Q: The target is a DSBA-like thioredoxin domain-containing protein from Bacteria candidate phyla.

Target sequence: MEVDSVLDIAVNKVFTIYQKARARDFIDLYFIIKKYKFNLEDLIKKAKIKFDWHIDSIQLGSQFFKAQGVKDFPRMIVKEGRKGWQKFFLDEAKALEKKILN

Starting minibinder sequence: SNMSRRMQEKIKREAKEVVDSGLSIEMKLAELLDLFKIAKSYPPDDPKTKEVVRLLKKNLRSAQKELDQ

Here is the predicted structure of the unmutated complex.
């Protein structure tokens, strides 16, 4: 699979999460970022360009905080693995909120 | 258009309900940010907008401080 196709999938996942918080989408995006060493802030910029509209950082922060409360995650192994992707999006939510409040 | 008094009171009431709720701190932050987005859609120079934004910022900062503990 070409890296450019995976990059586009990741960019689409940012837009999907912006619209609706589902555990599967958070998990998919997290593992794509880790495997391909993508940068989440870069993916957000690309999503703004691709979808021809300004992704609102307030709403995106809200959706990333919701990563902590989503309950439709697949039955992976994965009691311990949950903290990895949930913490990743919690940290990004905090960073967005800090910028919003400044 | 300027925020109505009814909308101002609605946002203030809903923010209080979120703060006083049994939600996790992360979900309180999410709900307060949703309210903040609504408030920010109104003209920033309107006194009602300014009051609501100030209140929501105070609530967000307090909730963030709790999360960091």
């Amino acid at each position: 699979m070409e890296v450019d196709s995976v990059l586009d999938i990741a960019v689409n996942k940012v837009f999907t999460i912006y619209q609706k918080a589902r555990a599967r989408d958070f998990i998919d995006l997290y593992f794509i970022i880790k495997k391909y060493k993508f940068n989440l802030e870069d993916l957000i910029k690309k999503a703004k360009i691709k979808f021809d509209w300004h992704i609102d950082s307030i709403q995106l922060g809200s959706q990333f905080f919701k990563a902590q409360g989503v309950k439709d995650f697949p039955r992976m192994i994965v009691k311990e693995g949950r903290k990895g992707w949930q913490k990743f999006f919690l940290d990004e939510a905090k960073a967005l909120e800090k910028k919003i409040l400044n | 258009s300027n925020m109505s008094r009814r909308m101002q009171e609605k946002i203030k009431r809903e923010a209080k309900e979120v703060v006083d709720s049994g939600l996790s701190i992360e979900m309180k932050l999410a709900e307060l940010l949703d309210l903040f987005k609504i408030a920010k859609s109104y003209p920033p120079d309107d006194p009602k907008t300014k009051e609501v934004v100030r209140l929501l910022k105070k609530n967000l900062r307090s909730a963030q401080k709790e999360l960091d503990q």

A: All structures and binding outcomes here are computational predictions, and none has been measured.

Q: Is the binder's p.Leu60Phe variant expected to keep, gain or lose binding to the target?

A: It is likely to lose binding. Leu60, in the binder's third helix, rests against the target's Leu101. With phenylalanine there, the complex cannot be modelled reliably. Both side chains are hydrophobic, so the trouble may be the ring's size and shape. The starting design remains the reference for comparison.

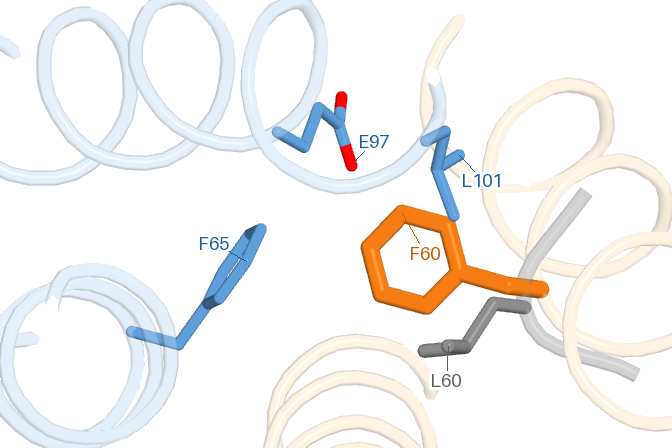
Binder replacement p.Leu60Phe, with the old side chain in gray, the new one in orange and target Phe65, Glu97 and Leu101 in blue. Each close-up shows one of several predicted models, with close polar atoms joined by dashes; the text goes by what most predictions agree on, which may be fewer bonds.

Q: Is the binder improved by p.Leu33Phe?

A: It appears not; predicted binding worsens. Leu33, in the binder's second helix, nestles among Ile58, Gly61, Ser62 and Phe65 of a target helix. Glycine has no side chain, so it probably leaves a shallow hollow that suits leucine. A rigid ring may overfill it, and the variant has no dependable bound arrangement.

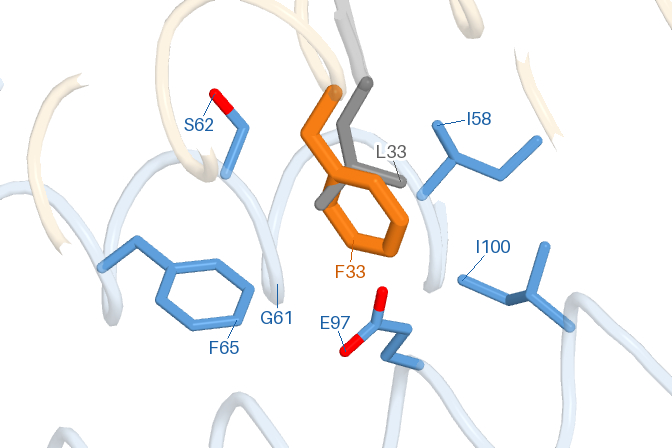
Binder replacement p.Leu33Phe beside target Ile58, Gly61, Ser62 and Phe65.

Q: Is the p.Lys37Phe variant worth pursuing for binding?

A: Yes, it is predicted to bind far better. Lys37, a turn further along the second helix, forms a salt bridge with the target's loop residue Asp56 and lies against Ile58 and Gln59. Phenylalanine gives up the bridge but touches the same residues. An exposed charge pair often contributes little because water competes for both partners, so covering this patch with a broad nonpolar face may be worth more. This variant becomes the reference.

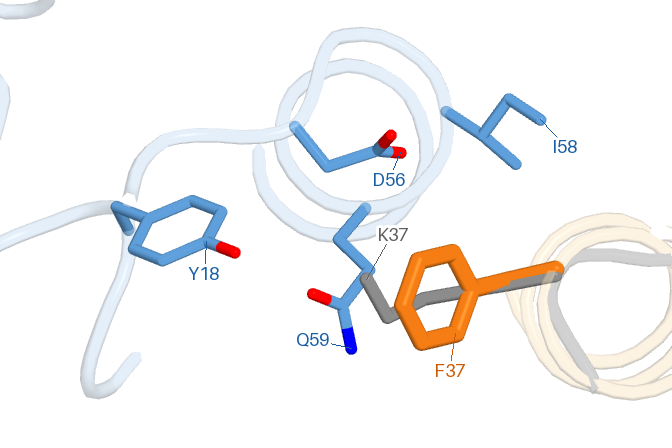
Binder replacement p.Lys37Phe beside target Asp56, Ile58 and Gln59.

Q: Should p.Ala30Val keep, gain or lose binding?

A: It is likely to lose a great deal. The binder's Ala30, in the second helix, sits against target Ser62 and Lys66, and its backbone hydrogen-bonds to Ser62. Valine leaves the placement of the binder uncertain. The helices seem to approach too closely here for a branched side chain, and valine also favors helix less than alanine does.

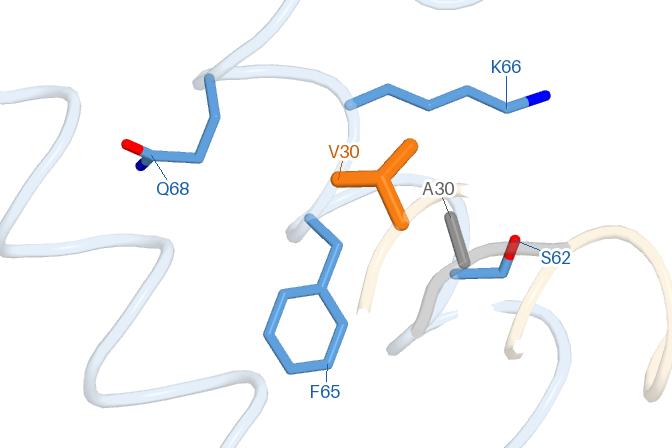
Binder replacement p.Ala30Val beside target Ser62, Phe65 and Lys66.

Q: Does p.Leu29Tyr improve the binder?

A: It appears not; predicted binding is much weaker. Leu29, in the binder's second helix, leans on the ring of target Phe65. Two aromatic rings can pair well, but only with room to meet at a suitable angle. Tyrosine may lack that room, since no trustworthy complex emerges.

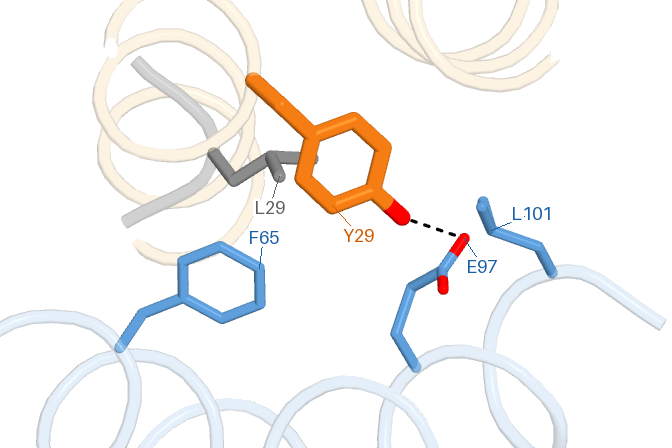
Binder replacement p.Leu29Tyr beside target Phe65, Glu97 and Leu101.

Q: Is p.Ala30Ser worth pursuing?

A: No, it is expected to bind far worse. Alanine's close fit against target Ser62 and Lys66 again gives way to an uncertain arrangement. Serine is hardly larger, so bulk alone is an unlikely explanation. Its hydroxyl may be costly to bury, and like valine it is a poorer helix former than alanine.

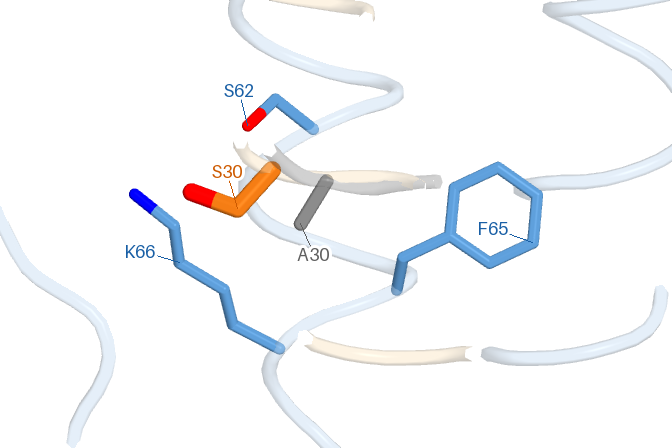
Binder replacement p.Ala30Ser, laid onto the earlier design's pose, beside target Ser62, Phe65 and Lys66.

Q: What is expected of p.Lys40Arg: binding kept, gained or lost?

A: Some is likely to be lost. Lys40, late in the binder's second helix, lies against target Ile58, whereas arginine only grazes it. The charge is unchanged, which suggests that the hydrocarbon stem of lysine suits this nonpolar neighbor better than arginine with its broad polar tip.

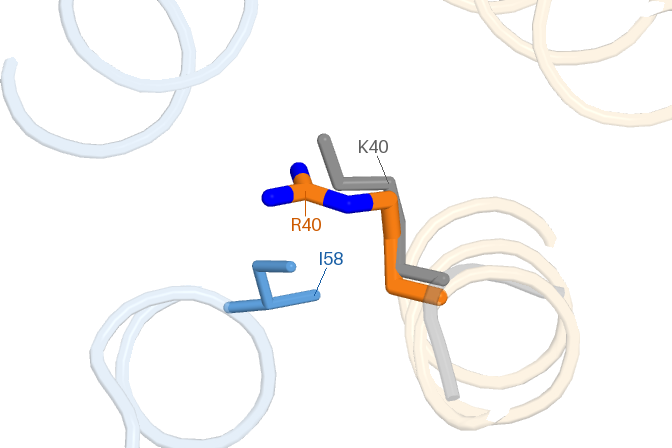
Binder replacement p.Lys40Arg beside target Ile58.

Q: Is the binder improved by p.Leu67Ala?

A: It appears not; predicted binding falls sharply. Leu67, near the end of the binder's third helix, rests on target Lys94, whose long stem offers a nonpolar surface. Alanine probably cannot reach it and may also leave a gap between the binder's own helices. How the variant would sit on the target is unclear.

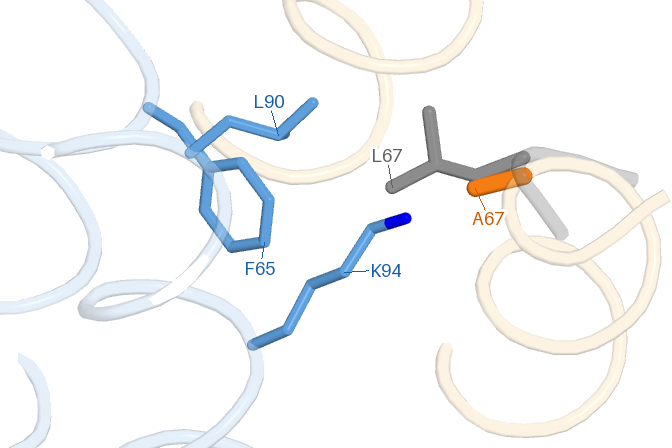
Binder replacement p.Leu67Ala beside target Phe65, Leu90 and Lys94.

Q: Is the p.Phe36Leu variant worth pursuing for binding?

A: Yes, it is predicted to bind better. Phe36, in the binder's second helix, touches target Ile58 and Ile100, while leucine keeps only Ile58. Losing a contact does not explain a gain, though the smaller hydrophobic side chain might let its neighbors settle more comfortably. The reference is now p.Phe36Leu/p.Lys37Phe.

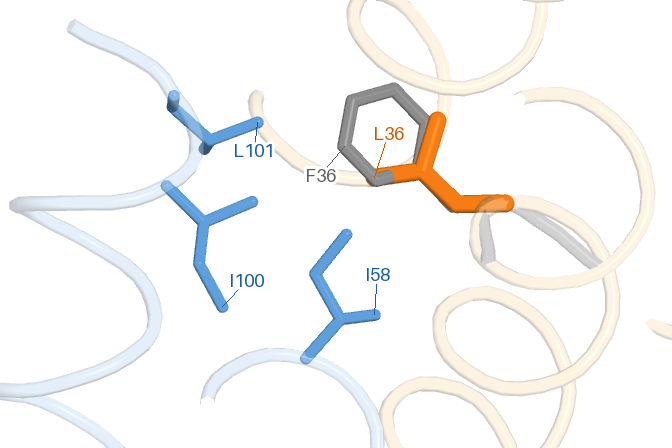
Binder replacement p.Phe36Leu beside target Ile58, Ile100 and Leu101.

Q: Is p.Leu60Tyr likely to keep, gain or lose binding?

A: It is likely to lose heavily. The binder's Leu60 still meets target Leu101 in the reference, and tyrosine, like phenylalanine, yields no credible complex. Both results point to a space shaped for leucine rather than a ring. Tyrosine also brings a hydroxyl, which would need a partner if buried.

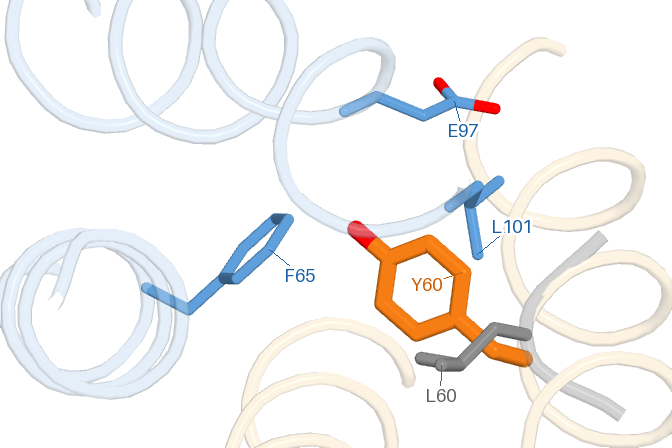
Binder replacement p.Leu60Tyr beside target Phe65, Glu97 and Leu101.

Q: Does p.Arg61Phe make a better binder?

A: It appears not; modelled binding worsens. Arg61, in the binder's third helix, lies against target Leu101, and in the starting design it hydrogen-bonds to that residue's backbone. Phenylalanine makes only a glancing contact. A leucine neighbor might seem to invite a hydrophobic partner, but arginine's reach and ability to donate hydrogen bonds probably count for more.

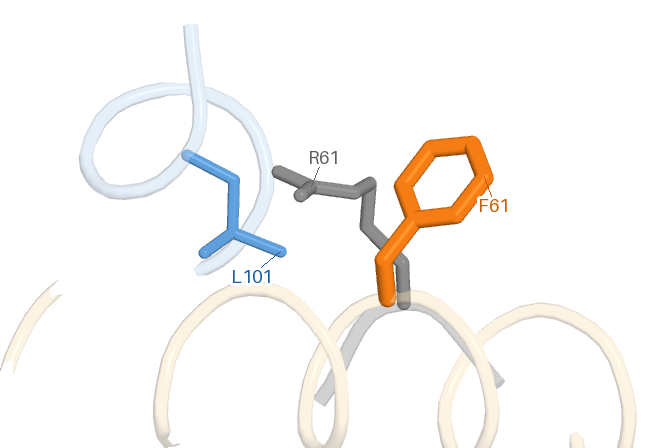
Binder replacement p.Arg61Phe beside target Leu101.

Q: Is p.Leu29Met worth pursuing?

A: Not for binding, which is predicted to stay about the same. Methionine keeps leucine's contact with target Phe65 and extends to Glu97, while the binder's Leu67 picks up target Phe65 and Leu90. A flexible nonpolar chain seems to fit here, but the added contacts bring no clear benefit. The reference keeps Leu29.

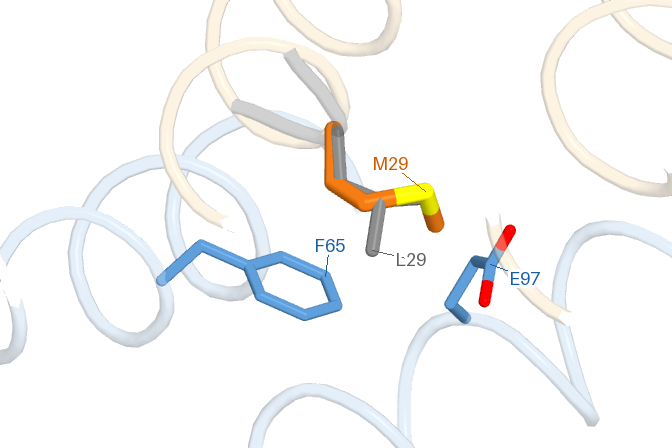
Binder replacement p.Leu29Met beside target Phe65 and Glu97.

Q: Would p.Lys40Gly be expected to keep, gain or lose binding?

A: A large loss is likely. In the current reference, the binder's Lys40 only brushes target Ile58, and glycine makes no lasting contact with the target. So faint a contact hardly accounts for the drop. Glycine's flexibility may instead loosen the helix that carries Leu36 and Phe37.

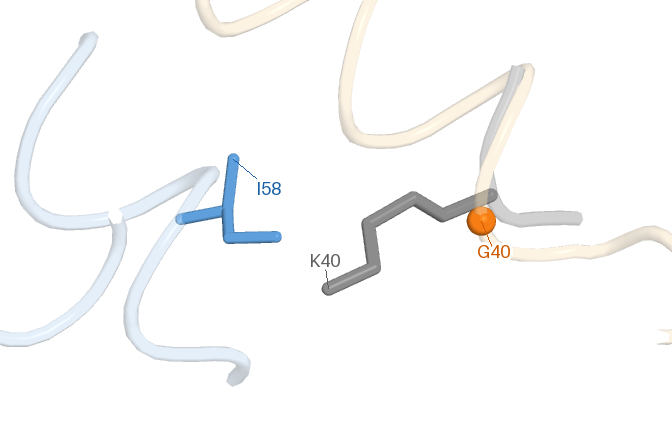
Binder replacement p.Lys40Gly beside target Ile58.

Q: Is the binder improved by p.Leu29His?

A: It appears not; computed binding is far poorer. Histidine puts a polar ring where leucine meets target Phe65, and the binder's position becomes doubtful. With methionine tolerated and tyrosine not, the cause could be ring shape, polarity or both.

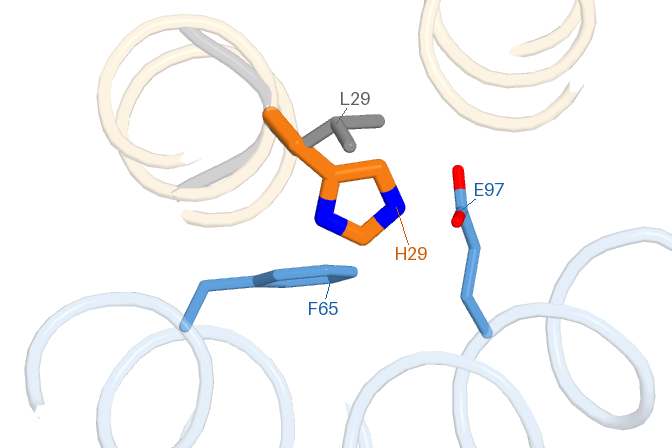
Binder replacement p.Leu29His, laid onto the earlier design's pose, beside target Phe65 and Glu97.

Q: Is the p.Arg61Asp variant worth pursuing for binding?

A: No, it is predicted to bind much worse. Arginine lies along target Leu101, which the short aspartate scarcely reaches. Like phenylalanine, aspartate has no side-chain donor for a backbone carbonyl. Its negative charge may also be unwelcome near the end of a target helix, where such carbonyls are exposed.

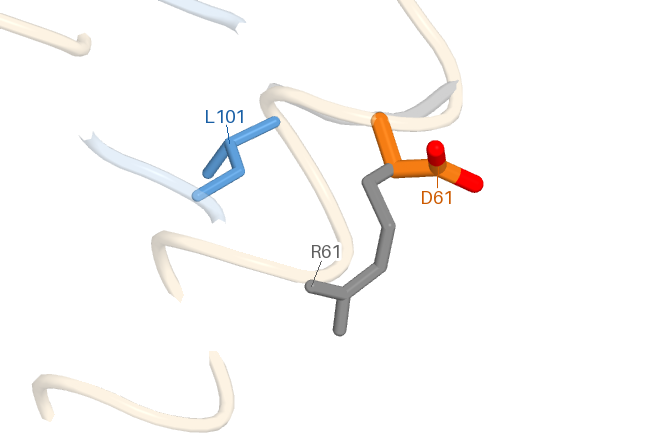
Binder replacement p.Arg61Asp beside target Leu101.

Q: Should p.Phe37His keep, gain or lose binding?

A: It is likely to lose binding. The binder's Phe37 covers target Asp56, Ile58 and Gln59. Histidine stays against Asp56 and hydrogen-bonds to it and to Gln59, but lets go of Ile58. As with the original lysine, polar bonds seem to be worth less here than a hydrophobic ring over Ile58.

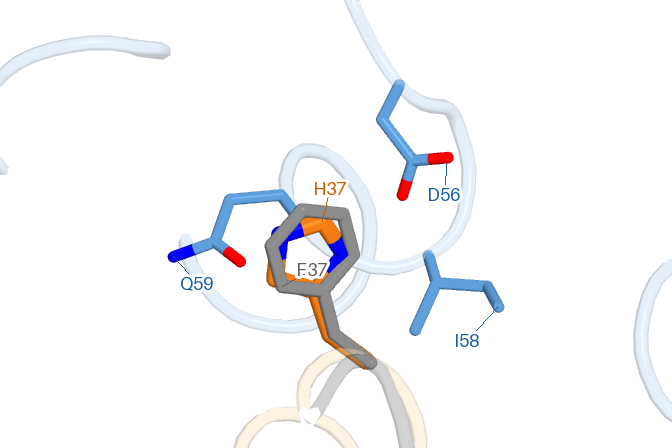
Binder replacement p.Phe37His beside target Asp56, Ile58 and Gln59.

Q: Does p.Glu26Pro improve the binder?

A: It appears so; predicted binding strengthens. Glu26, near the start of the binder's second helix, touches target Gln68. Proline keeps that contact and adds target Leu90. Proline disrupts the middle of a helix but often suits its first turn, so it may steady the backbone while offering Leu90 a nonpolar partner. The reference becomes p.Glu26Pro/p.Phe36Leu/p.Lys37Phe.

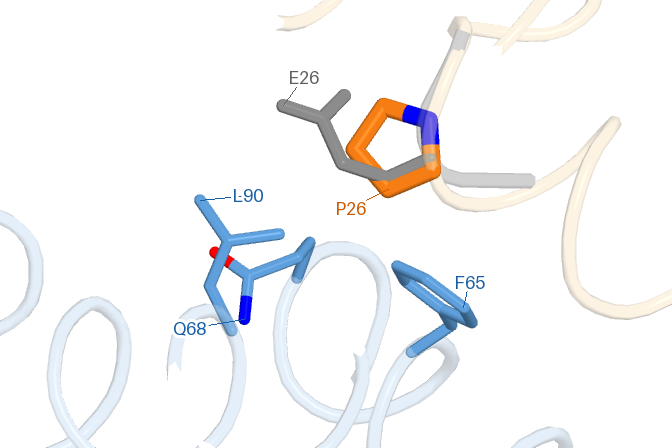
Binder replacement p.Glu26Pro beside target Phe65, Gln68 and Leu90.

Q: Is p.Leu29Phe worth pursuing?

A: No, it is expected to bind far worse. Phenylalanine retains leucine's contact with target Phe65 and adds Glu97, and the binder's Leu67 also gains target Phe65. These contacts resemble those of the harmless methionine variant, so they do not explain the loss. Since tyrosine, histidine and phenylalanine all fare badly, a rigid ring is a likelier problem than polarity alone.

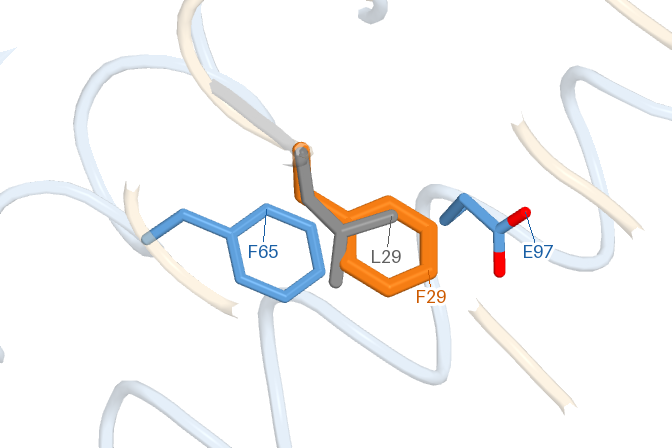
Binder replacement p.Leu29Phe beside target Phe65 and Glu97.

Q: Is p.Lys57Ile expected to keep, gain or lose binding?

A: It is likely to lose binding. Lys57, in the binder's third helix, rests against target Leu101, and so does isoleucine, leaving no obvious cause in the contacts. Lysine may simply suit a partly exposed site, lending its stem to Leu101 while its charge stays in water. The reference is unchanged.

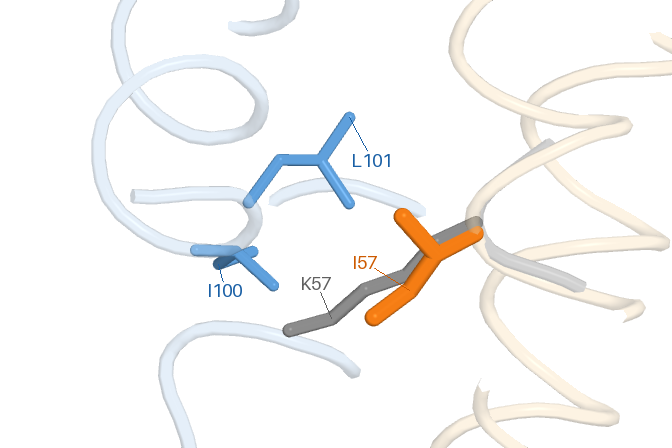
Binder replacement p.Lys57Ile beside target Ile100 and Leu101.

Q: Which design comes out best overall?

A: It is p.Glu26Pro/p.Phe36Leu/p.Lys37Phe, which has a confidently modelled interface and is predicted to bind far better than the starting design.

Final sequence: SNMSRRMQEKIKREAKEVVDSGLSIPMKLAELLDLLFIAKSYPPDDPKTKEVVRLLKKNLRSAQKELDQ

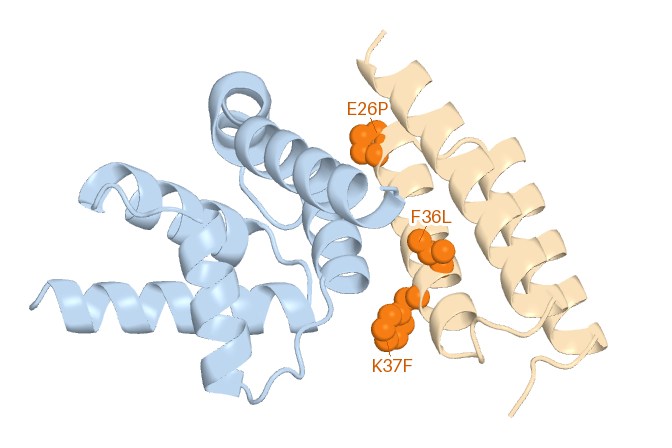
The whole final complex, with the target in pale blue, the binder in pale orange and the side chains at binder positions 26, 36 and 37 as orange spheres.

Q: What does this target want from a binder?

A: The predictions favor a closely fitted, largely nonpolar face on the binder's second helix, laid along the target from Asp56 to Gln68. That means proline at 26 by target Gln68 and Leu90, leucine or methionine at 29 against Phe65, alanine at 30 against Ser62, and leucine at 33 over Gly61. At target Ile58, they favor leucine at 36 and phenylalanine at 37. Lysine is preferred at 40, although it drops out of the final interface.

On the binder's third helix, they favor Lys57, Leu60 and Arg61 around target Leu101, and Leu67 against target Lys94. The binder's Met27 also touches target Lys66, its Asp34 bonds to Ser62 and Lys66, and its Asp68 pairs with Lys94, but none is varied, so their worth is unknown.

The predictions argue against rings at binder positions 29, 33 and 60, valine or serine at 30, and trading the hydrophobic cover at 37 for polar bonds. They also disfavor arginine or glycine at 40, isoleucine at 57, phenylalanine or aspartate at 61, and alanine at 67. Throughout, they appear to reward a side chain that fits its site more than one that merely adds contacts.